The target is a HAD-IA family hydrolase from a DPANN group archaeon.

Target sequence: MAKKLAICLDLDGTLVSSGLAHIKALQEAFTKNGYPKKSDKEIAAKFGIPTVQVVNDFFPKANPKDVIQIVKDKTHFFITDTYRYSKQIPGVIEALNELKDKFKLAVITNSSMEEAKILLKAAKLPEEFFDDVVTVEQVKNPKPYADEIKKVEKDLNTKVLYVVGDTVFDIMAGEAAGAKTVAVLSGYHSSEQLRGANPTYVIESVAELPDLVFGRI

Starting minibinder: MRLSESESRRELEEIREEIEEDYPPENPYARLMLRIIELMMEKIGVDEEDYEEVLEEFEELFDEAEDRFGKVQPEFKRLRRIAREMFQ

This is the structural model for those sequences.
């Protein structure tokens, strides 16, 4: 039986529109813990990095106990409430259906496993489309390092051919892993930011991914 | 067995150096560990009457840190052990 190569797909901004859900959860976690709320724009500028790092960047002198509590509270608010702002990016399920017969499919995300699971549910993306889901909790170094992609290769005993994402961190991680990189314009980083990271391809969204991968465009 | 002040500083400096060697500089968990080490160093030399309160604060911190990060960041468990040796 021929071994299928793998495609790694980011979750937030790539498969699911989820920015507002993360913004609201983090704002509520900041407020609960006595920290400045930060604007939607300030938080959006941090998309693609793990929550621990977002908190460290905004509040570099915060007591570590507060950092950990904010992360805990953010996940709680996200999975119990704000995830409801999230929805599937148009055309994703159809694209995944086309791809799954030829490729192993994996999610790689700097979100937690709890957050990833509720987002997939909210977006009506069956977990069984994915041969693997690798989250920030499962690796030593999150994106932009290659650790999540290397874990997918190990878990599935195959090579990752494409890494697909909406932030420069996805492009950097894919390059670090030696994969072809596909930037999607459906999410949080601009066309200008993404092109500056020298992706192999730029497409509008995952909906175009089958056409790219099967040589139609 | 409780560590002296000089032993405490040596243990914390050793694990700090190991973290700085094992992690890239921008790793957020390493950054958090280094901040915890700074807090532990600030508690070197506190009065023995405060040991129970200081240790309880670190125990609470490490409960959450180990639950959330401890599977792939074993240094949190090592730091908890050092805190226990410093203040028990």
């Amino acid at each position: 039986m021929a071994k299928k190569l793998a495609i790694c797909l980011d979750l937030d901004g790539t498969l699911v529109s989820s920015g507002l859900a993360h913004i609201k959860a983090l704002q509520e976690a900041f407020t609960k813990n006595g920290y400045p709320k930060k604007s939607d724009k300030e938080i959006a500028a941090k998309f693609g990095i793990p929550t621990v790092q977002v908190v460290n960047d905004f509040f570099p002198k915060a007591n570590p106990k507060d950092v950990i509590q904010i992360v805990k509270d953010k996940t709680h608010f996200f999975i119990t409430d704000t995830y409801r702002y999230s929805k599937q990016i148009p055309g994703v399920i159809e694209a995944l259906n086309e791809l799954k017969d030829k490729f192993k499919l994996a999610v790689i995300t700097n979100s937690s496993m709890e957050e990833a699971k509720i987002l997939l549910k909210a977006a009506k993306l069956p977990e069984e489309f994915f041969d693997d889901v690798v989250t920030v909790e499962q690796v030593k170094n999150p994106k932009p390092y290659a650790d999540e992609i290397k874990k997918v290769e190990k878990d599935l005993n195959t090579k990752v051919l494409y890494v697909v994402g909406d932030t420069v961190f996805d492009i950097m991680a894919g390059e670090a892993a030696g994969a072809k990189t596909v930037a999607v314009l459906s999410g949080y980083h601009s066309s200008e930011q993404l092109r500056g990271a020298n992706p192999t391809y730029v497409i509008e969204s995952v909906a175009e991914l089958p056409d790219l991968v099967f040589g139609r465009i | 067995m409780r560590l002296s002040e000089s032993e405490s500083r040596r243990e914390l400096e050793e694990i700090r150096e190991e973290i700085e060697e094992d992690y890239p500089p921008e790793n957020p968990y390493a950054r958090l560990m280094l901040r915890i080490i700074e807090l532990m160093m600030e508690k070197i030399g506190v009065d023995e009457e405060d040991y129970e309160e200081v240790l309880e604060e670190f125990e609470e911190l490490f409960d959450e840190a180990e639950d959330r990060f401890g599977k792939v960041q074993p240094e949190f468990k090592r730091l908890r052990r050092i805190a226990r040796e410093m203040f028990q």

Nothing here has been measured in a lab, and every structure and effect on binding is a model's prediction.

The first variant combines P28A, Y29S and L61K. In the binder's second helix, P28 and Y29 both rest against the target's V52 and P142, while L61, in the third helix, covers the target's P64, K65 and I68. If these substitutions go ahead, the starting design is predicted to remain by far the better binder. The model finds no convincing way to place the variant. Shrinking two packing residues and charging a third probably removes too much nonpolar contact.

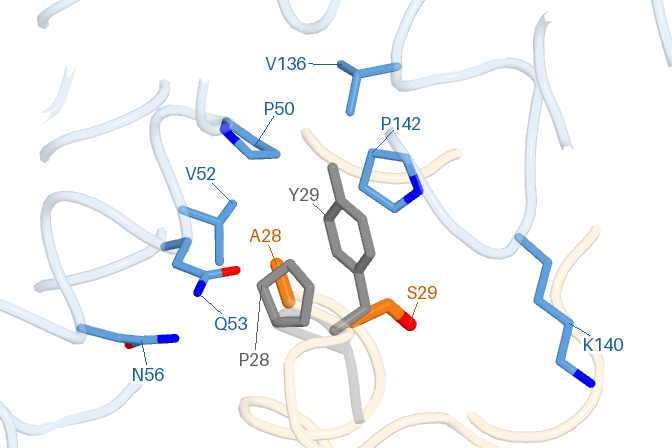
Y29S and P28A laid onto the starting design's pose near the target's V52, V136 and P142, with old side chains gray, new ones orange and target residues blue. The close-ups each come from a single predicted structure, whose polar contacts are dashed; the text follows the consensus of the predictions, so the two can differ.

Next come Y29F and R68L. The binder's Y29 touches the target's V52, V136 and P142, and R68, in the third helix, lies against the target's K72. The binder with both is a stronger predicted hit and becomes the running best. F29 keeps V136 and P142, while L68 touches the target's V71 as well as K72. Dropping a hydroxyl may suit the nonpolar patch, and removing a positive charge beside a lysine may ease repulsion. Either could account for the gain.

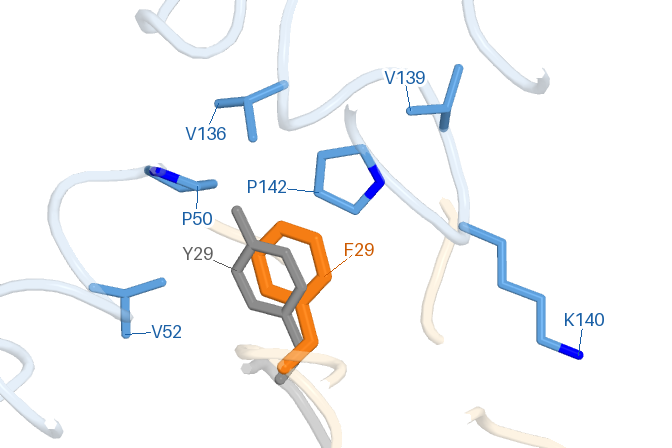
Y29F beside the target's V52, V136 and P142.

R35K changes a second-helix arginine that touches the target's K61 and hydrogen-bonds to the backbone of its P60 and A62. In the model, this seems to enhance affinity, so it is carried forward. K35 keeps both bonds, adds others to the target's N56 and F59 backbone, and leans on its P64. Lysine's compact charged tip may fit this loop's carbonyl oxygens better, outweighing a lost salt bridge between the binder's E60 and the target's K65.

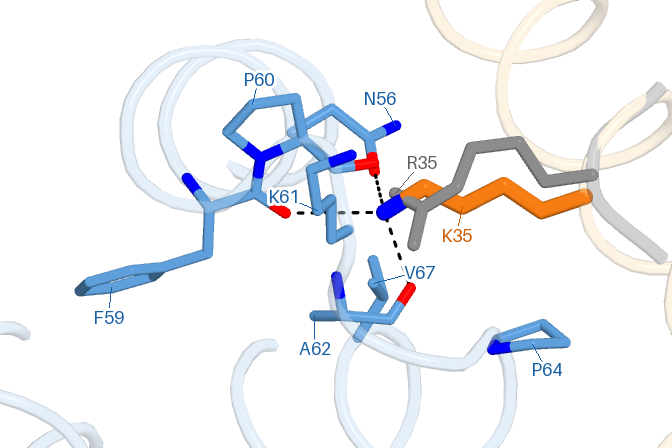
R35K among the target's N56, F59, P60 and A62.

E57N removes a charge from a third-helix position with no lasting target contact. The modelled interface is plausibly as stable as before, and the running best stands. N57 does not engage the target either, which likely explains the indifference.

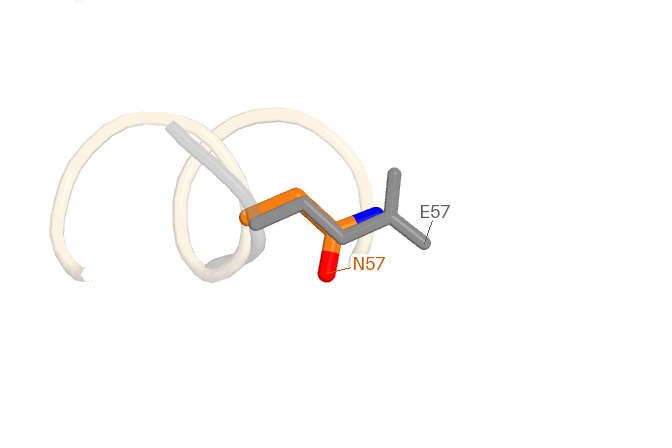
E57N, with no target residue close enough to be drawn.

The next variant makes L61M, V72Q and Q73H. L61 covers the target's P64, K65 and I68. V72, at the end of the third helix, meets the target's Q138 and V139, and the loop residue Q73 hydrogen-bonds to the target backbone at V139 and K140. Predicted binding goes up, and all three are kept. M61 and Q72 retain their predecessors' partners, while H73 trades the hydrogen bonds for packing against K140. The binder's F29 also reaches the target's V52, and the binder's E60 recovers its salt bridge. A subtly better fit is plausible, but no single substitution can take the credit.

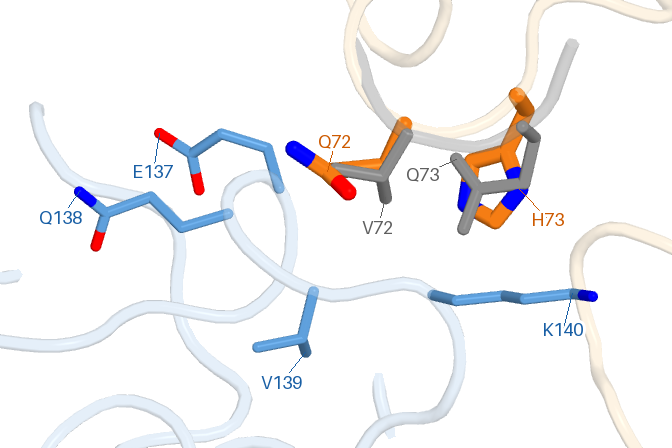
V72Q and Q73H alongside the target's Q138, V139 and K140.

E14A, E26D and E57N all lie outside the main contact area. E14, in the first helix, has no regular partner on the target, the loop residue E26 grazes the target's Q53 and Y145, and E57 now just brushes its K65. The computed verdict is neutral, so none is adopted. D26 packs against the target's Y145 and hydrogen-bonds to it, without evident benefit, while A14 and N57 add no contacts.

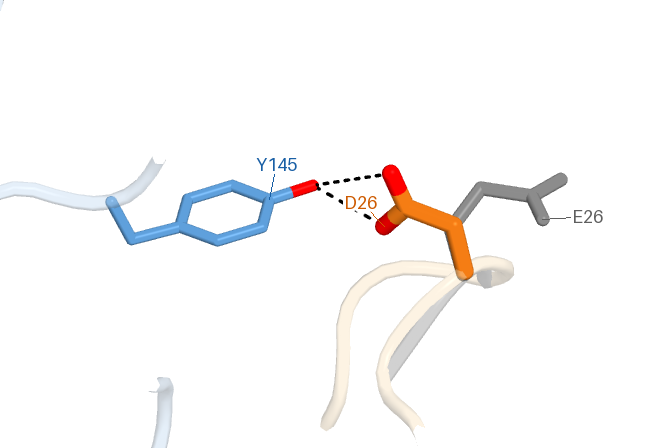
E26D next to the target's Y145.

L32K, F69P and Q72N arrive together. L32, in the second helix, nestles among the target's V52, P64, V67 and I68. In the third helix, F69 touches the target's V71, and Q72 its Q138 and V139. With these substitutions made, the running best is expected to be much the better binder, and it stays. No reliable bound arrangement emerges. Burying a lysine among nonpolar groups is costly and proline disrupts helices, so there are at least two likely causes.

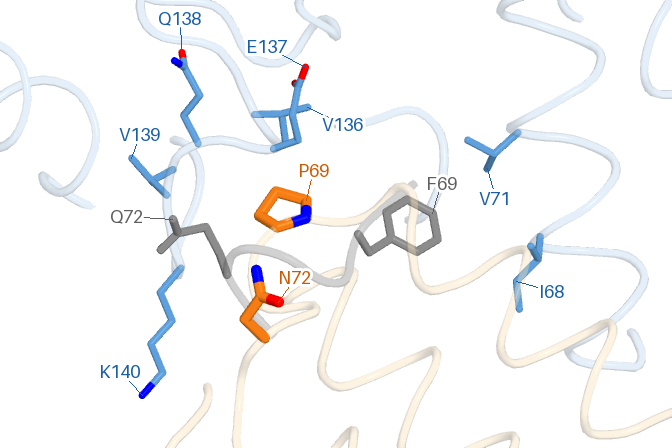
Q72N and F69P laid onto the running best's pose near the target's V71, Q138 and V139.

Another variant combines F29Y, L32I and I36T along the second helix. F29 contacts the target's V52, V136 and P142, L32 sits in its nonpolar cluster, and I36 rests on the target's P64. This binder is a weaker predicted hit than the running best and is set aside. Y29 misses V136, I32 keeps only the target's V52 and V67, and T36 hardly reaches P64. Thinner packing along the helix is the likely cost, though the blame cannot be divided.

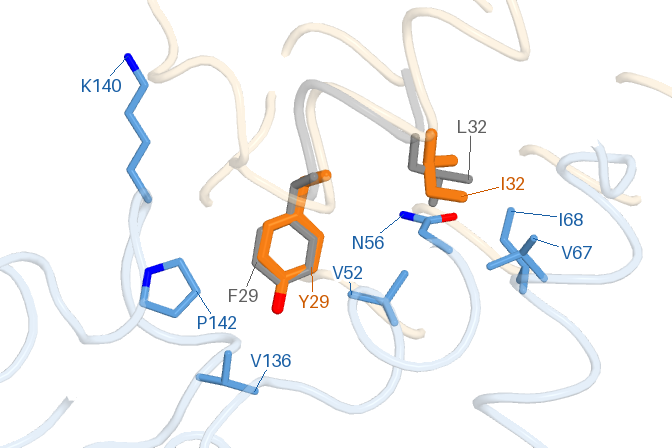
L32I and F29Y facing the target's V52, V67, I68, V136 and P142.

E26D now appears alone, shortening the loop glutamate that skims the target's Q53 and Y145. It seems to leave predicted affinity intact and is not taken up. D26 again forms its hydrogen bond and packing contact with Y145. A bond at the rim of an interface may be worth little because water is an equally good partner.

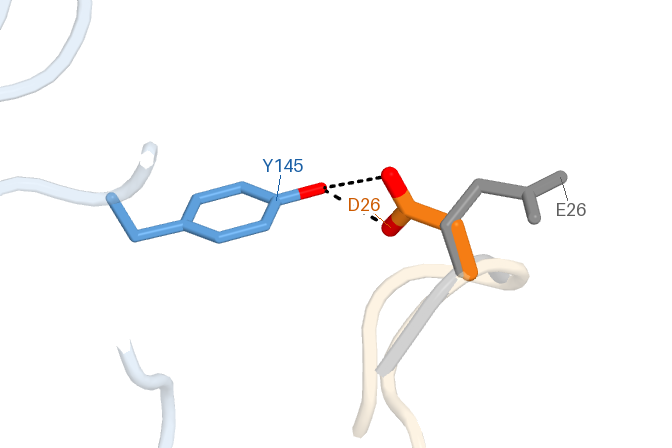
E26D as a single substitution, beside the target's Y145.

D22W, E26W and N27D alter the end of the first helix and the following loop. D22 makes a backbone hydrogen bond with the target's K140, E26 has only glancing contacts, and N27 hydrogen-bonds to the target's K140 backbone and to its N141. The modelled interface is plausibly far less stable, so the running best holds. The variant cannot be positioned with confidence. Two tryptophans may crowd the loop, and aspartate cannot donate a side-chain hydrogen bond as asparagine does.

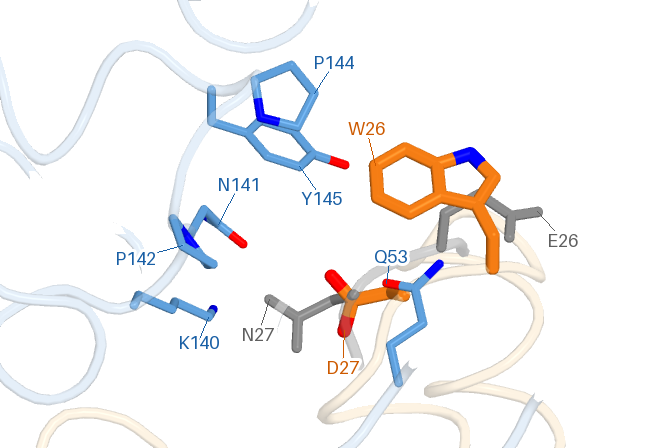
E26W and N27D near the target's K140, N141 and Y145.

D22N, I36M and M61E place one substitution in each helix. D22 bonds through its backbone to the target's K140, I36 touches the target's P64, and M61 spans its P64, K65 and I68. Computed binding goes down sharply, and the variant is dropped. N22 and M36 preserve the old contacts, while E61 loses P64 and hydrogen-bonds to the K65 backbone. A charge on this largely nonpolar patch is the natural suspect, although it is not tested alone.

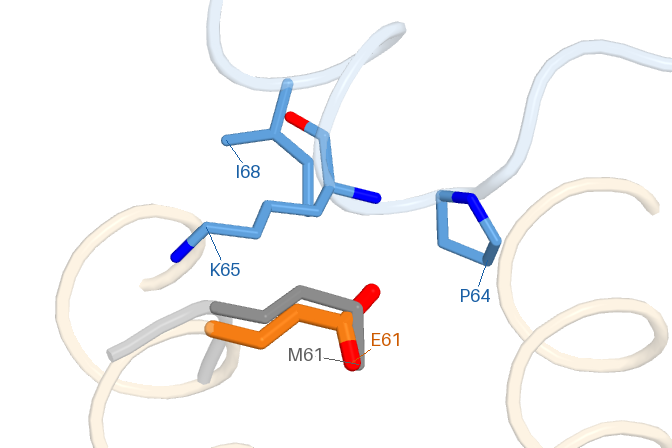
M61E against the target's P64, K65 and I68.

I36V trims the isoleucine resting on the target's P64, and its companion E49S changes a third-helix residue away from the interface. The predicted verdict is neutral, leaving the running best unchanged. V36 still reaches P64 and S49 stays uninvolved, suggesting that a slightly smaller nonpolar side chain is enough at position 36.

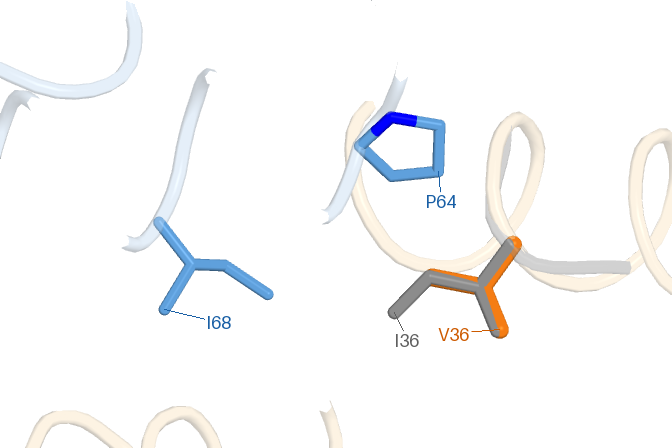
I36V near the target's P64 and I68.

Next are Y23F, I36F and E57I. The loop residue Y23 lies against the target's K140, I36 against its P64, and E57 only just within reach of its K65. Should these go ahead, the running best is predicted to be the far better binder, so it is retained. F23 keeps its contact, I57 has none, and F36 extends to the target's I68. Meanwhile the binder's M61 loses I68, its K35 loses the bond to the target's N56, and its E60 loses the salt bridge. The bulky ring at 36 may be displacing useful neighbours.

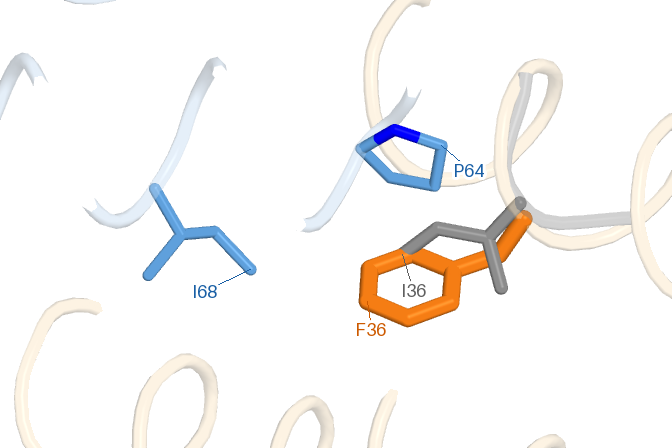
I36F beside the target's P64 and I68.

E26Q, L39T and M61A follow. E26 sits at the rim, L39 in the second helix touches the target's P64, and M61 covers the target's P64, K65 and I68. The resulting binder is a much weaker hit in the model and is discarded. All three new side chains make only faint contact, and the binder's F29 comes away from the target's V52, V136 and P142. Losing support around P64 may shift the binder as a whole.

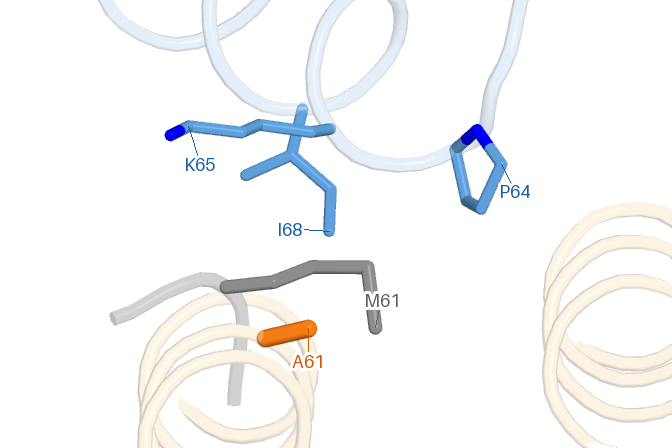
M61A opposite the target's P64, K65 and I68.

Q88G removes the side chain of the binder's C-terminal residue, which has no persistent contact with the target. It seems to leave computed affinity intact and is not carried forward. G88 is just as detached, so there is probably little to gain or lose here.

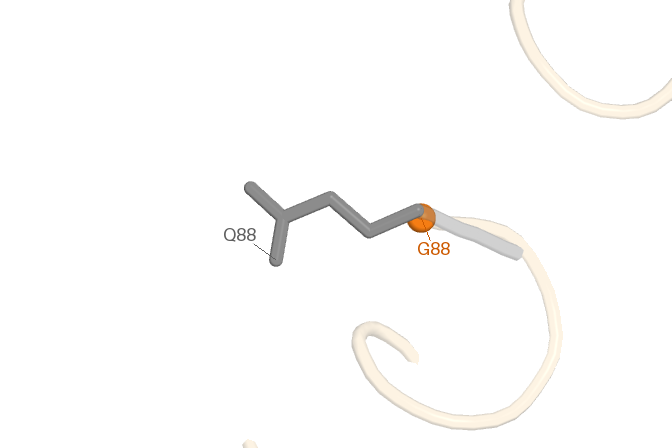
Q88G, with no target residue near enough to show.

K35V and H73V put valine at two contact sites. K35 hydrogen-bonds to the target's N56 and the backbone of its P60 and A62, while H73 rests on the target's K140. Predicted binding falls steeply, and the running best stays. V35 merely touches the target's P64, V73 makes no sustained contact, and the binder's F29 loses the target's V136. Valine is short and has no side-chain donor, so the missing hydrogen bonds probably matter, perhaps along with the packing lost at 73.

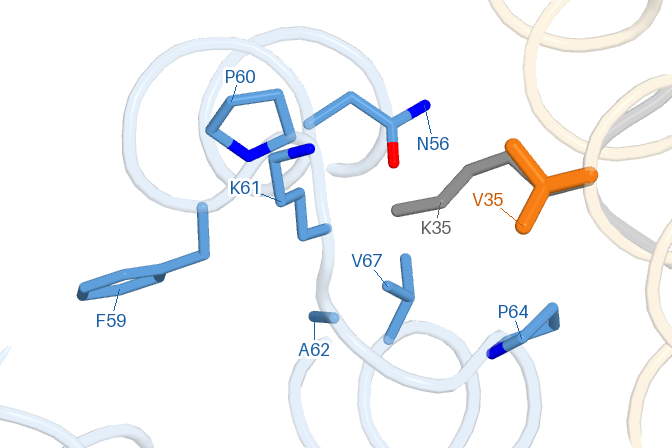
K35V near the target's N56, P60, A62 and P64.

E26D returns in a variant with E64I and F69W. E26 grazes the target's Q53 and Y145. In the third helix, E64 forms a salt bridge with the target's K72, and F69 touches its V71. The computed verdict is a gain, making this the running best. I64 packs against the target's I68 and K72, W69 spreads across its V52, I68 and V71, and D26 bonds to Y145. Since E26D is neutral alone, the benefit likely comes from broader nonpolar coverage by I64, W69 or both, even at the price of a salt bridge.

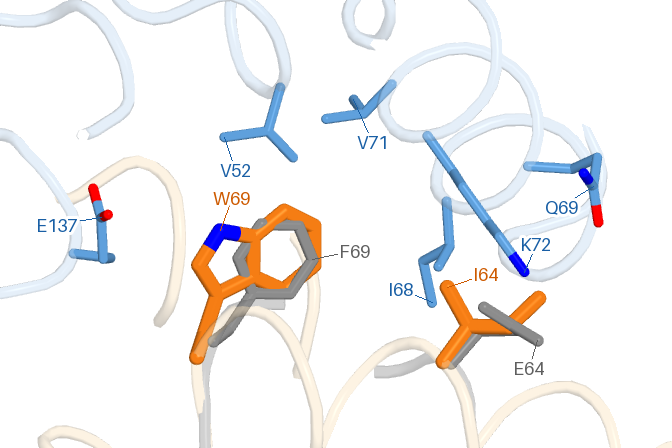
F69W and E64I against the target's V52, I68, V71 and K72.

N27D swaps an amide for a carboxylate at the loop residue that hydrogen-bonds to the target's K140 backbone and N141. The predicted interface is plausibly less stable, so N27 stays. D27 keeps the bond to N141 but loses the one to K140, and the binder's D26 and P28 lose the target's Y145 and P50, respectively. Asparagine's hydrogen-bond donor probably helps hold this loop in place.

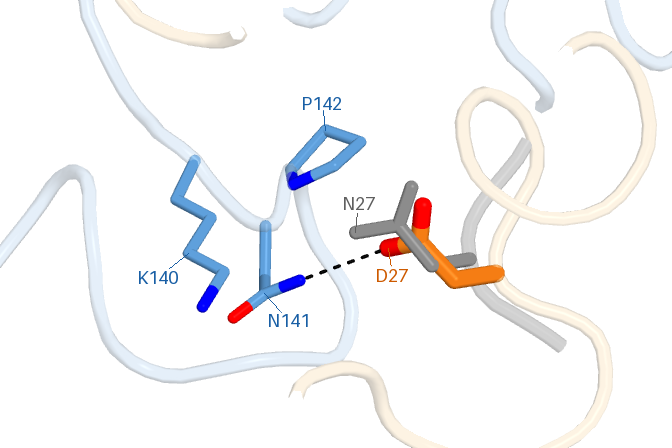
N27D beside the target's K140, N141 and P142.

The best design overall carries E26D, Y29F, R35K, L61M, E64I, R68L, F69W, V72Q and Q73H. It is predicted to bind far better than the starting design, and its interface is modelled with confidence.

Final sequence: MRLSESESRRELEEIREEIEEDYPPDNPFARLMLKIIELMMEKIGVDEEDYEEVLEEFEEMFDIAEDLWGKQHPEFKRLRRIAREMFQ

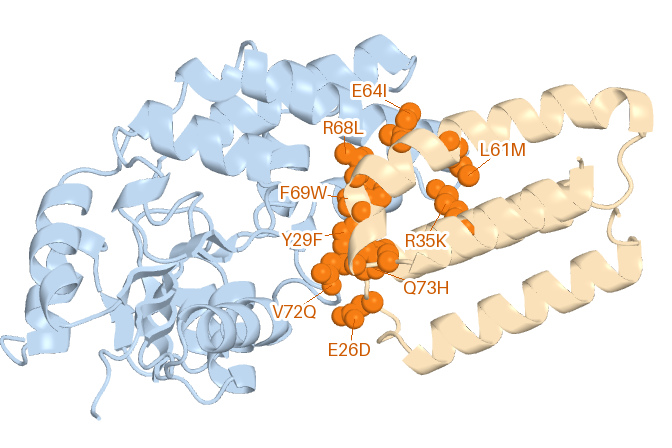
The whole final complex, with the target pale blue, the binder pale orange and side chains that differ from the start as orange spheres.

Against this target, the predictions favor broad nonpolar coverage of its V52, P64, V67, I68 and V71. On the binder, that means leucine at 32 and 39, isoleucine or valine at 36, and a substantial nonpolar side chain such as methionine at 61, with I64 and W69 extending the surface. The binder's P28 and F29 cover the adjoining patch around the target's P142. Most of these preferences are inferred from substitutions made in groups.

Two polar preferences rest on single substitutions: lysine at binder position 35, bonding to the target's N56 and nearby loop backbone, and asparagine at 27, bonding to the target's K140 backbone and N141. The binder's Q72 and H73 add contact along the target's Q138 to K140, while binder positions 14, 49, 57 and 88 appear tolerant.

The predictions disfavor variants that put charge at binder positions 32 or 61, shrink the main packing residues, place a polar or aromatic side chain at 36, introduce proline at 69, or remove the hydrogen-bond donors at 27 and 35.